# Mutations at the interface of a minibinder with a Rothia AIG2-like protein

The binder covered a surface of the Rothia gamma-glutamylcyclotransferase AIG2-like domain-containing protein made of short helices and exposed loops, with hydrophobic patches bordered by charged side chains. Two helices of the 93-residue minibinder lay across it.

Target sequence: MIEHLPVFVYGTLRPGGSNEHVFGPARRTHLPAVLAGFEMVTNGSYPYILAMPTVQDVTGQDAGTPLVQGTLVFVDSADWASTAARLDALEGTDPRRPIHDGNLYNRVQLTVTTEDGAKHLAWVYVPPASAQPTLRQRYPLVPGNDWLAR

Starting binder: DKKKKKKKKEEEILEEVAEILELAIINFRQRMKALIKEFKEFEKETGDGPSPEDIEQEEQLIQEFIKIIRSFINNISNLLEKIDKSKKKDEDK

Structure prediction before any mutation:
């Protein structure tokens, strides 16, 4: 059974996005949220978010940590199991192996921040780490790390 | 009764399978459509024949094609397993 946590969505699943309907009749609420330490790229059709390299000895000025703009979705517990299965299918994630190089996206736990400053542990779909260097080289950045503002 | 409850549960499992299959198909279509667009753009840009960089880019696109197909097959395999597990439990009774 997949742990019941909110889901951070940053692309087509966001309110107003082309795949928002994937949540279907699931009872849910939404809050705007940000994910720090990632940058967004796109093939023109949908986004990927890629982890920034971890801390290196950087003596440059703090330009600020990049923030991915998204939505934190709280799914009612009664609807969670079916919703998680639907999200995994849409994202190309094997529910038996949520972290696996064969996935199109891995499902991982990350901390996101809502507008009130509160921190939430959330499920996030991200490319496997092995795929990220190729994606970073191949695809352009989404200005502002905001799929819907693009 | 017990027989009706079993049939109702089986129907719910098949409905869930159908919903998951639909989403796997949406994922496959969206990814393949984006990939085909990239192949068409690649073909337009290779004028005097492919460079070593062009060959590497084409290989990456082909590997992505294969990965999308494998992801779809894996989704189908998982759904078939879900159906098989439902039937095995019935046969053990």
């Amino acid at each position: 059974m997949i742990e019941h946590l909110p889901v951070f969505v940053y692309g087509t699943l966001r309110p107003g996005g082309s795949n928002e309907h994937v949540f279907g009749p699931a009872r849910r609420t939404h809050l705007p949220a940000v994910l720090a330490g990632f940058e967004m790229v796109t093939n023109g059709s949908y986004p990927y978010i890629l982890a920034m390299p971890t801390v290196q000895d950087v003596t440059g000025q703090d330009a600020g940590t990049p923030l991915v703009q998204g939505t934190l979705v709280f799914v009612d517990s009664a609807d969670w199991a079916s919703t998680a299965a639907r999200l995994d299918a849409l994202e190309g994630t094997d529910p038996r192996r949520p972290i696996h190089d064969g996935n199109l996206y891995n499902r991982v736990q990350l901390t996101v921040t809502t507008e009130d400053g509160a921190k939430h542990l959330a499920w996030v779909y991200v490319p496997p780490a092995s795929a990220q260097p190729t994606l970073r080289q191949r695809y352009p950045l989404v200005p502002g790390n905001d799929w819907l503002a693009r | 009764d017990k027989k009706k409850k079993k049939k109702k549960k089986e129907e719910e499992i098949l409905e869930e399978v159908a919903e998951i299959l639909e989403l796997a198909i949406i994922n496959f279509r969206q990814r393949m459509k984006a990939l085909i667009k990239e192949f068409k753009e690649f073909e337009k840009e290779t004028g005097d024949g492919p460079s070593p960089e062009d060959i590497e880019q084409e290989e990456q696109l082909i590997q992505e094609f294969i990965k999308i197909i494998r992801s779809f097959i894996n989704n189908i395999s998982n759904l078939l397993e879900k159906i098989d597990k439902s039937k095995k439990k019935d046969e053990d009774k």

Every structure and effect described here was computed by a prediction model, with no laboratory measurement. Each mutant was compared with the parent, the best design up to that point. Mutated positions always belong to the binder.

## Contacts along the two helices

Gln30 to Arg in helix 1, with Lys67 to Met in helix 2, was predicted to be harmless. Position 30 exchanged a hydrogen bond to target Asn19 for bonds to Thr12 and the Leu90 backbone, plus packing against Tyr46. Methionine, lacking lysine's amino group, lost the backbone bonds to target Asp101 and Asn103. Gains and losses may have cancelled, and the parent was kept.

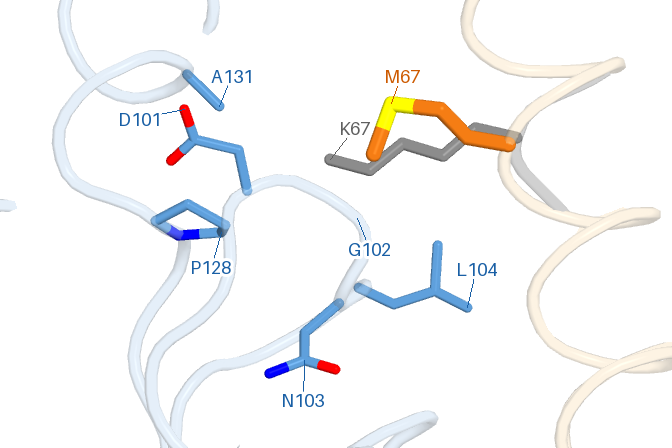
Lys67 to Met beside target Asp101 to Leu104, with the old side chain gray, the new one orange and target residues blue. The close-ups each come from a single predicted structure, whose polar contacts are dashed; only those that persist from model to model count as bonds in the text.

Leu61 to Phe, in helix 2, left the modelled interface about as good as before. The ring rested against target Arg138, which leucine had only grazed, but binder Lys67 lost its contact with target Gly102.

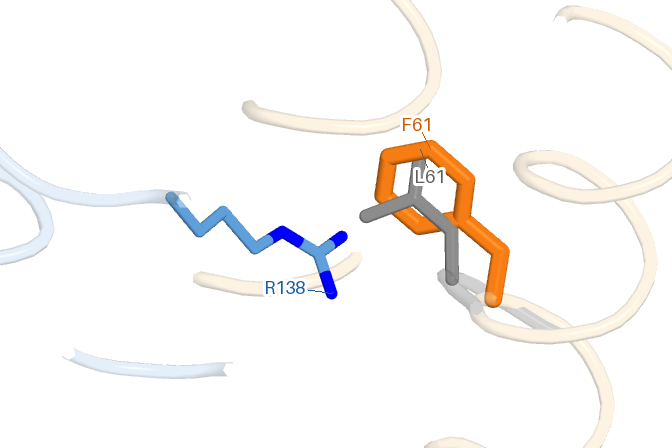
Leu61 to Phe beside target Arg138.

Arg31 to His, in helix 1, matched the parent in silico. Arginine had lain against target Tyr46, Leu104 and Tyr105, and histidine kept the first two contacts. A full positive charge therefore seemed dispensable here.

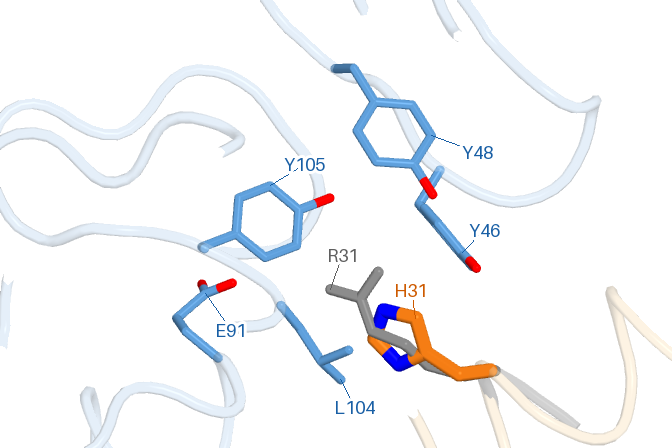
Arg31 to His with target Tyr46, Leu104 and Tyr105.

Leu35 to Tyr in helix 1, with Lys85 to Pro in helix 2, was expected to reduce affinity. Neither side chain at 35 held a lasting target contact, and proline removed a positive charge near target Arg96, so the contacts did not explain the decline. Proline may have disturbed the helix.

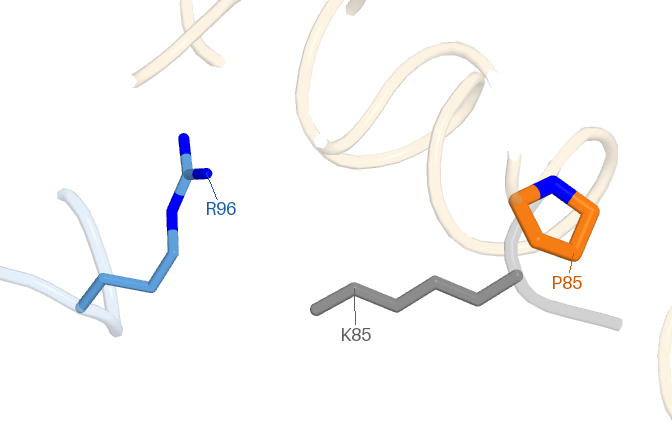
Lys85 to Pro near target Arg96.

Ile26 to Leu in helix 1, with Asn75 to Leu in helix 2, had a neutral predicted effect. Leu26 preserved the hydrophobic contact with target Leu90, and Leu75 settled against target Ala89, which asparagine had scarcely reached.

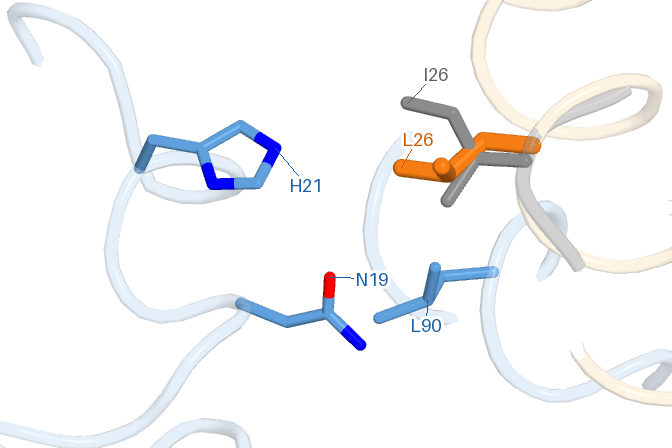
Ile26 to Leu with target Asn19, His21 and Leu90.

Glu19 to Tyr in helix 1, with Glu64 to Asp in helix 2, performed like the parent in silico. Tyr19 replaced a salt bridge to target Arg86 with packing against it and hydrogen bonds to the His21 and Val22 backbone. Position 64, previously just brushing target Tyr48, formed a salt bridge with Arg138, while binder Asn74 lost its bond to target Asp94. The starting design remained the parent.

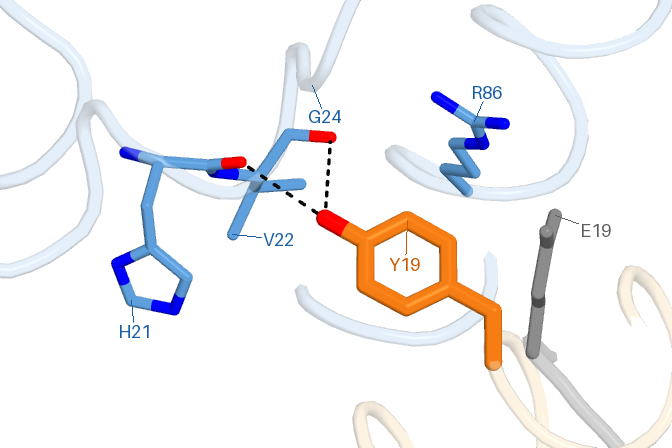
Glu19 to Tyr with target His21, Val22 and Arg86.

## Helix 1 and the charged residues of helix 2

With Arg31 to Tyr, the modelled interface deteriorated sharply. The binder adopted another pose, in which position 31 left target Tyr46, Leu104 and Tyr105 for Ala51, Val108, Val126 and Gln132. The original site may accept flexible arginine or compact histidine more readily than a larger ring.

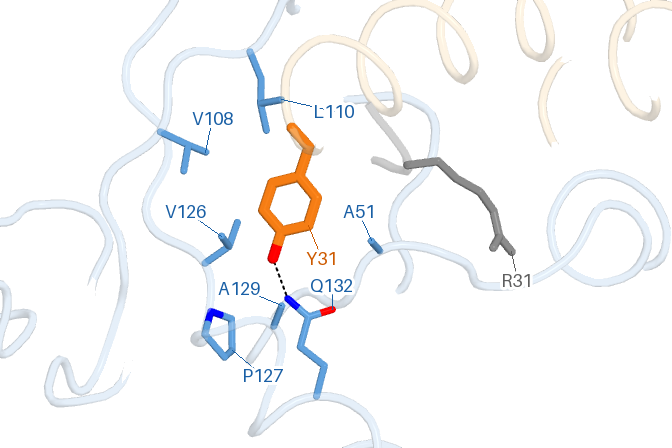
Arg31 to Tyr, with the old binder laid onto the new pose, near target Ala51, Val108, Val126 and Gln132.

Glu16 to Ile with Leu23 to Glu, both in helix 1, was predicted to be very harmful, and the binder could not be placed reliably. Glu16 had hardly reached target Ala85, whereas Leu23 had nestled against Val22 and Arg86. A carboxylate in that hydrophobic contact was the likelier cause, though it was not tested alone.

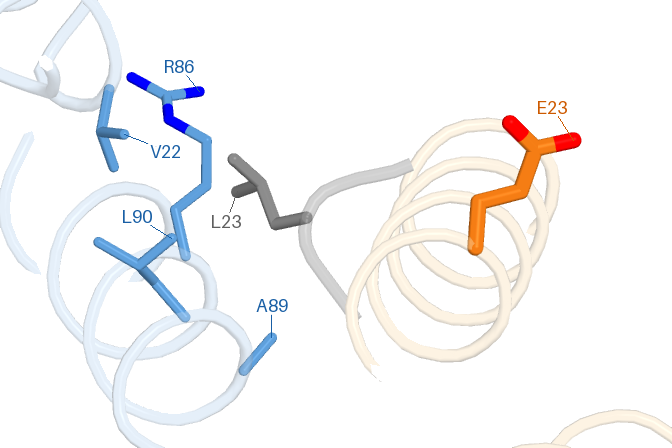
Leu23 to Glu, laid onto the parent's pose, with target Val22, Arg86, Ala89 and Leu90.

Leu23 to Asp with Lys67 to Glu also underperformed severely in silico, leaving the binding mode uncertain. Again an acid replaced the leucine facing target Val22. Glu67 could not donate lysine's hydrogen bonds and would bring negative charge near target Asp101. Either mutation could have been responsible.

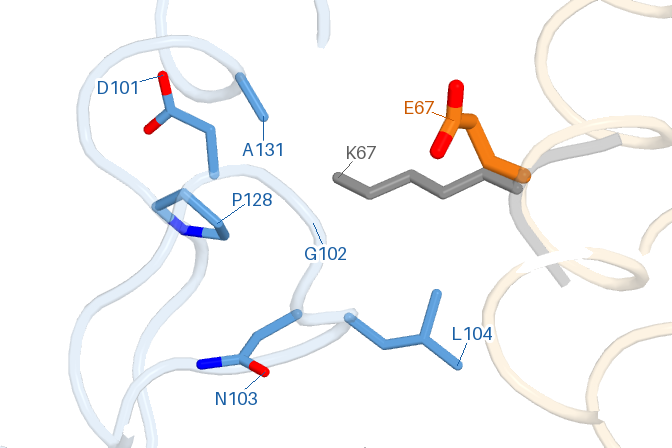
Lys67 to Glu, laid onto the parent's pose, beside target Asp101 to Leu104.

Leu35 to Asp, with Glu81 to Gln in helix 2, was expected to reduce affinity greatly, and no dependable complex emerged. Neutral glutamine could not retain the salt bridge to target Arg96. Leu35 had no persistent target contact, but both mutants that replaced it fared worse, so it may have supported the binder's own fold.

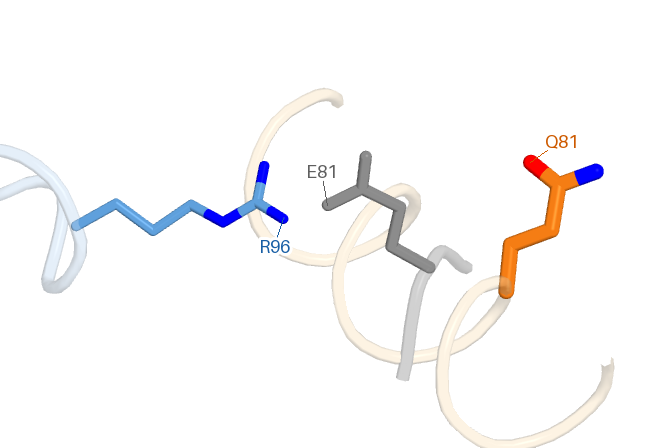
Glu81 to Gln, laid onto the parent's pose, near target Arg96.

For Arg31 to Phe with Glu64 to Leu, the modelled interface deteriorated drastically, with no convincing placement. Glu64 had made little contact, while Arg31 had touched target Tyr46, Leu104 and Tyr105. As with tyrosine, a six-membered ring may have fitted poorly, although Leu64 could have contributed.

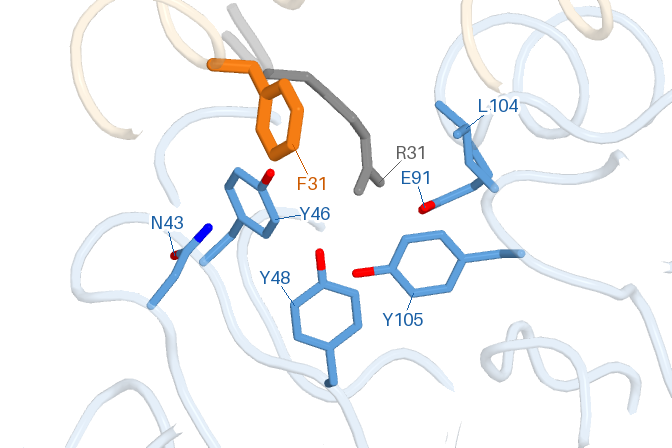
Arg31 to Phe, laid onto the parent's pose, with target Tyr46, Leu104 and Tyr105.

## Around target Ala89 and Leu90 and the flanking loops

Ala24 to Ile, in helix 1, outperformed the parent in silico. Alanine had barely reached target Ala89, and the larger hydrophobic side chain packed against it, probably filling a gap. Binder Leu23 also gained contact with Ala89, and Arg31 hydrogen-bonded to target Tyr48. This mutant became the parent.

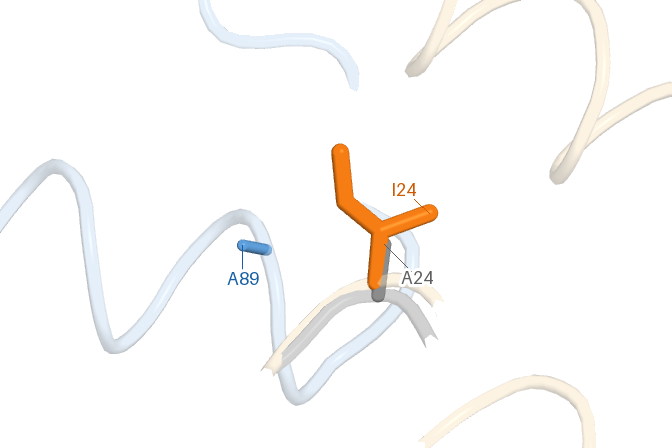
Ala24 to Ile beside target Ala89.

Leu23 to Phe was predicted to be highly harmful, and its pose could not be established. Leucine had fitted among target Val22, Arg86 and Ala89. Since phenylalanine is also hydrophobic, the site appeared to require a particular size and shape as well as nonpolar character.

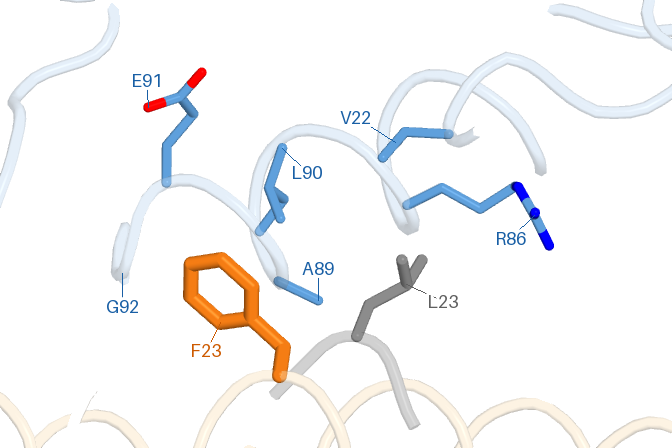
Leu23 to Phe, laid onto the parent's pose, with target Val22, Arg86, Ala89 and Leu90.

Asn27 to Tyr, in helix 1, fell far short of the parent in silico. Asparagine had sat against target Leu90, whereas tyrosine found no stable contact in a rearranged complex. The ring was probably too bulky for so close an approach.

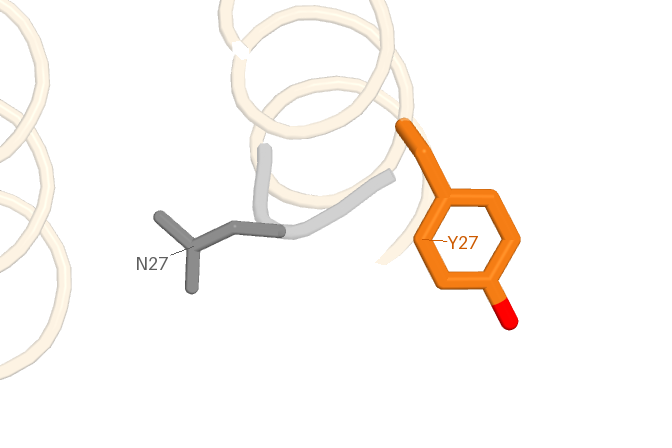
Asn27 to Tyr, with the old binder laid onto the new pose and no target residue near enough to draw.

Leu61 to Val with Asn74 to Glu, both in helix 2, was expected to reduce affinity substantially. Valine, like leucine, only skimmed target Arg138. Position 74 lost its hydrogen bond to target Asp94 and set a negative charge beside it, and binder Lys67 lost contacts with target Asp101 and Gly102. Repulsion plausibly outweighed a new salt bridge from Glu74 to target Arg97, although the two mutations were not separated.

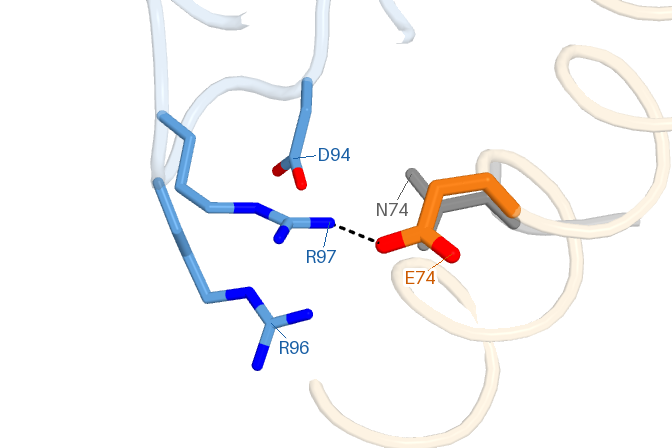
Asn74 to Glu with target Asp94, Arg96 and Arg97.

With Asn27 to Ser and Glu64 to Asp, the modelled interface improved. Serine stayed against target Leu90 and added a hydrogen bond to its backbone, while position 64 went from no lasting contact to a salt bridge with target Arg138. Binder Arg31 gained bonds to the target's Leu90 backbone and Glu91, although its Tyr48 bond and the contact of Leu23 with target Ala89 disappeared. The small serine may have let the helix seat more closely, but neither mutation was tested alone. Both were kept.

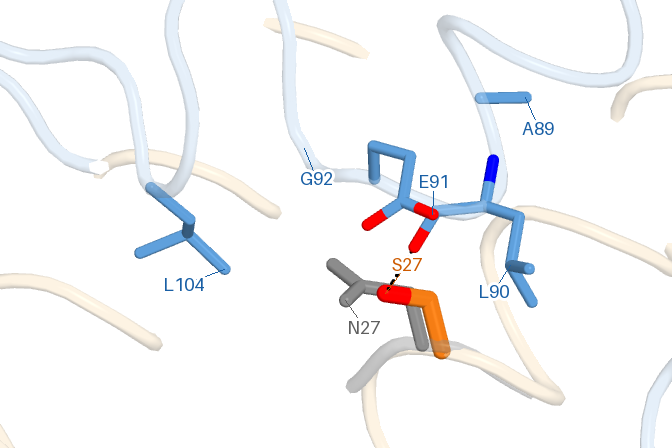
Asn27 to Ser with target Ala89, Leu90, Glu91 and Gly92.

## The interface as a whole

The best design carried Ala24 to Ile, Asn27 to Ser and Glu64 to Asp. It outperformed the starting binder in silico, and its interface was predicted with confidence.

Final binder: DKKKKKKKKEEEILEEVAEILELIIISFRQRMKALIKEFKEFEKETGDGPSPEDIEQEEQLIQDFIKIIRSFINNISNLLEKIDKSKKKDEDK

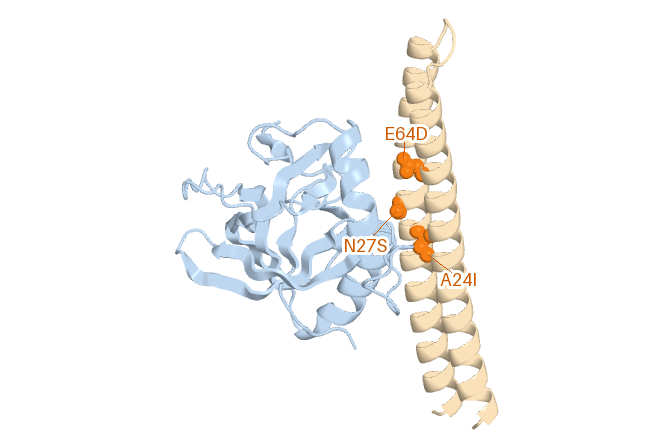
The final complex, with the target pale blue, the binder pale orange and side chains that differ from the start as orange spheres.

In helix 1, the predictions favored aliphatic side chains against the target's helices: leucine at 23 by Val22 and Arg86, and isoleucine at 24 on Ala89, the only mutation predicted to be helpful on its own. They also favored a small polar residue at 27 beside target Leu90, and arginine at 31 against Tyr46, Leu104 and Tyr105, where histidine was tolerated.

In helix 2, the preferred design matched the target's polar groups, with Asp64 facing target Arg138, neutral Asn74 bonding to Asp94, and Glu81 paired with Arg96. Lys67 bonded to the target's loop backbone but was replaceable by methionine in one double mutant.

The predictions argued most directly against phenylalanine at 23 and tyrosine at 27 or 31. On the weaker evidence of paired mutations, they also disfavored acids at 23, 67 or 74, phenylalanine at 31, proline at 85, and replacing Leu35 or Glu81.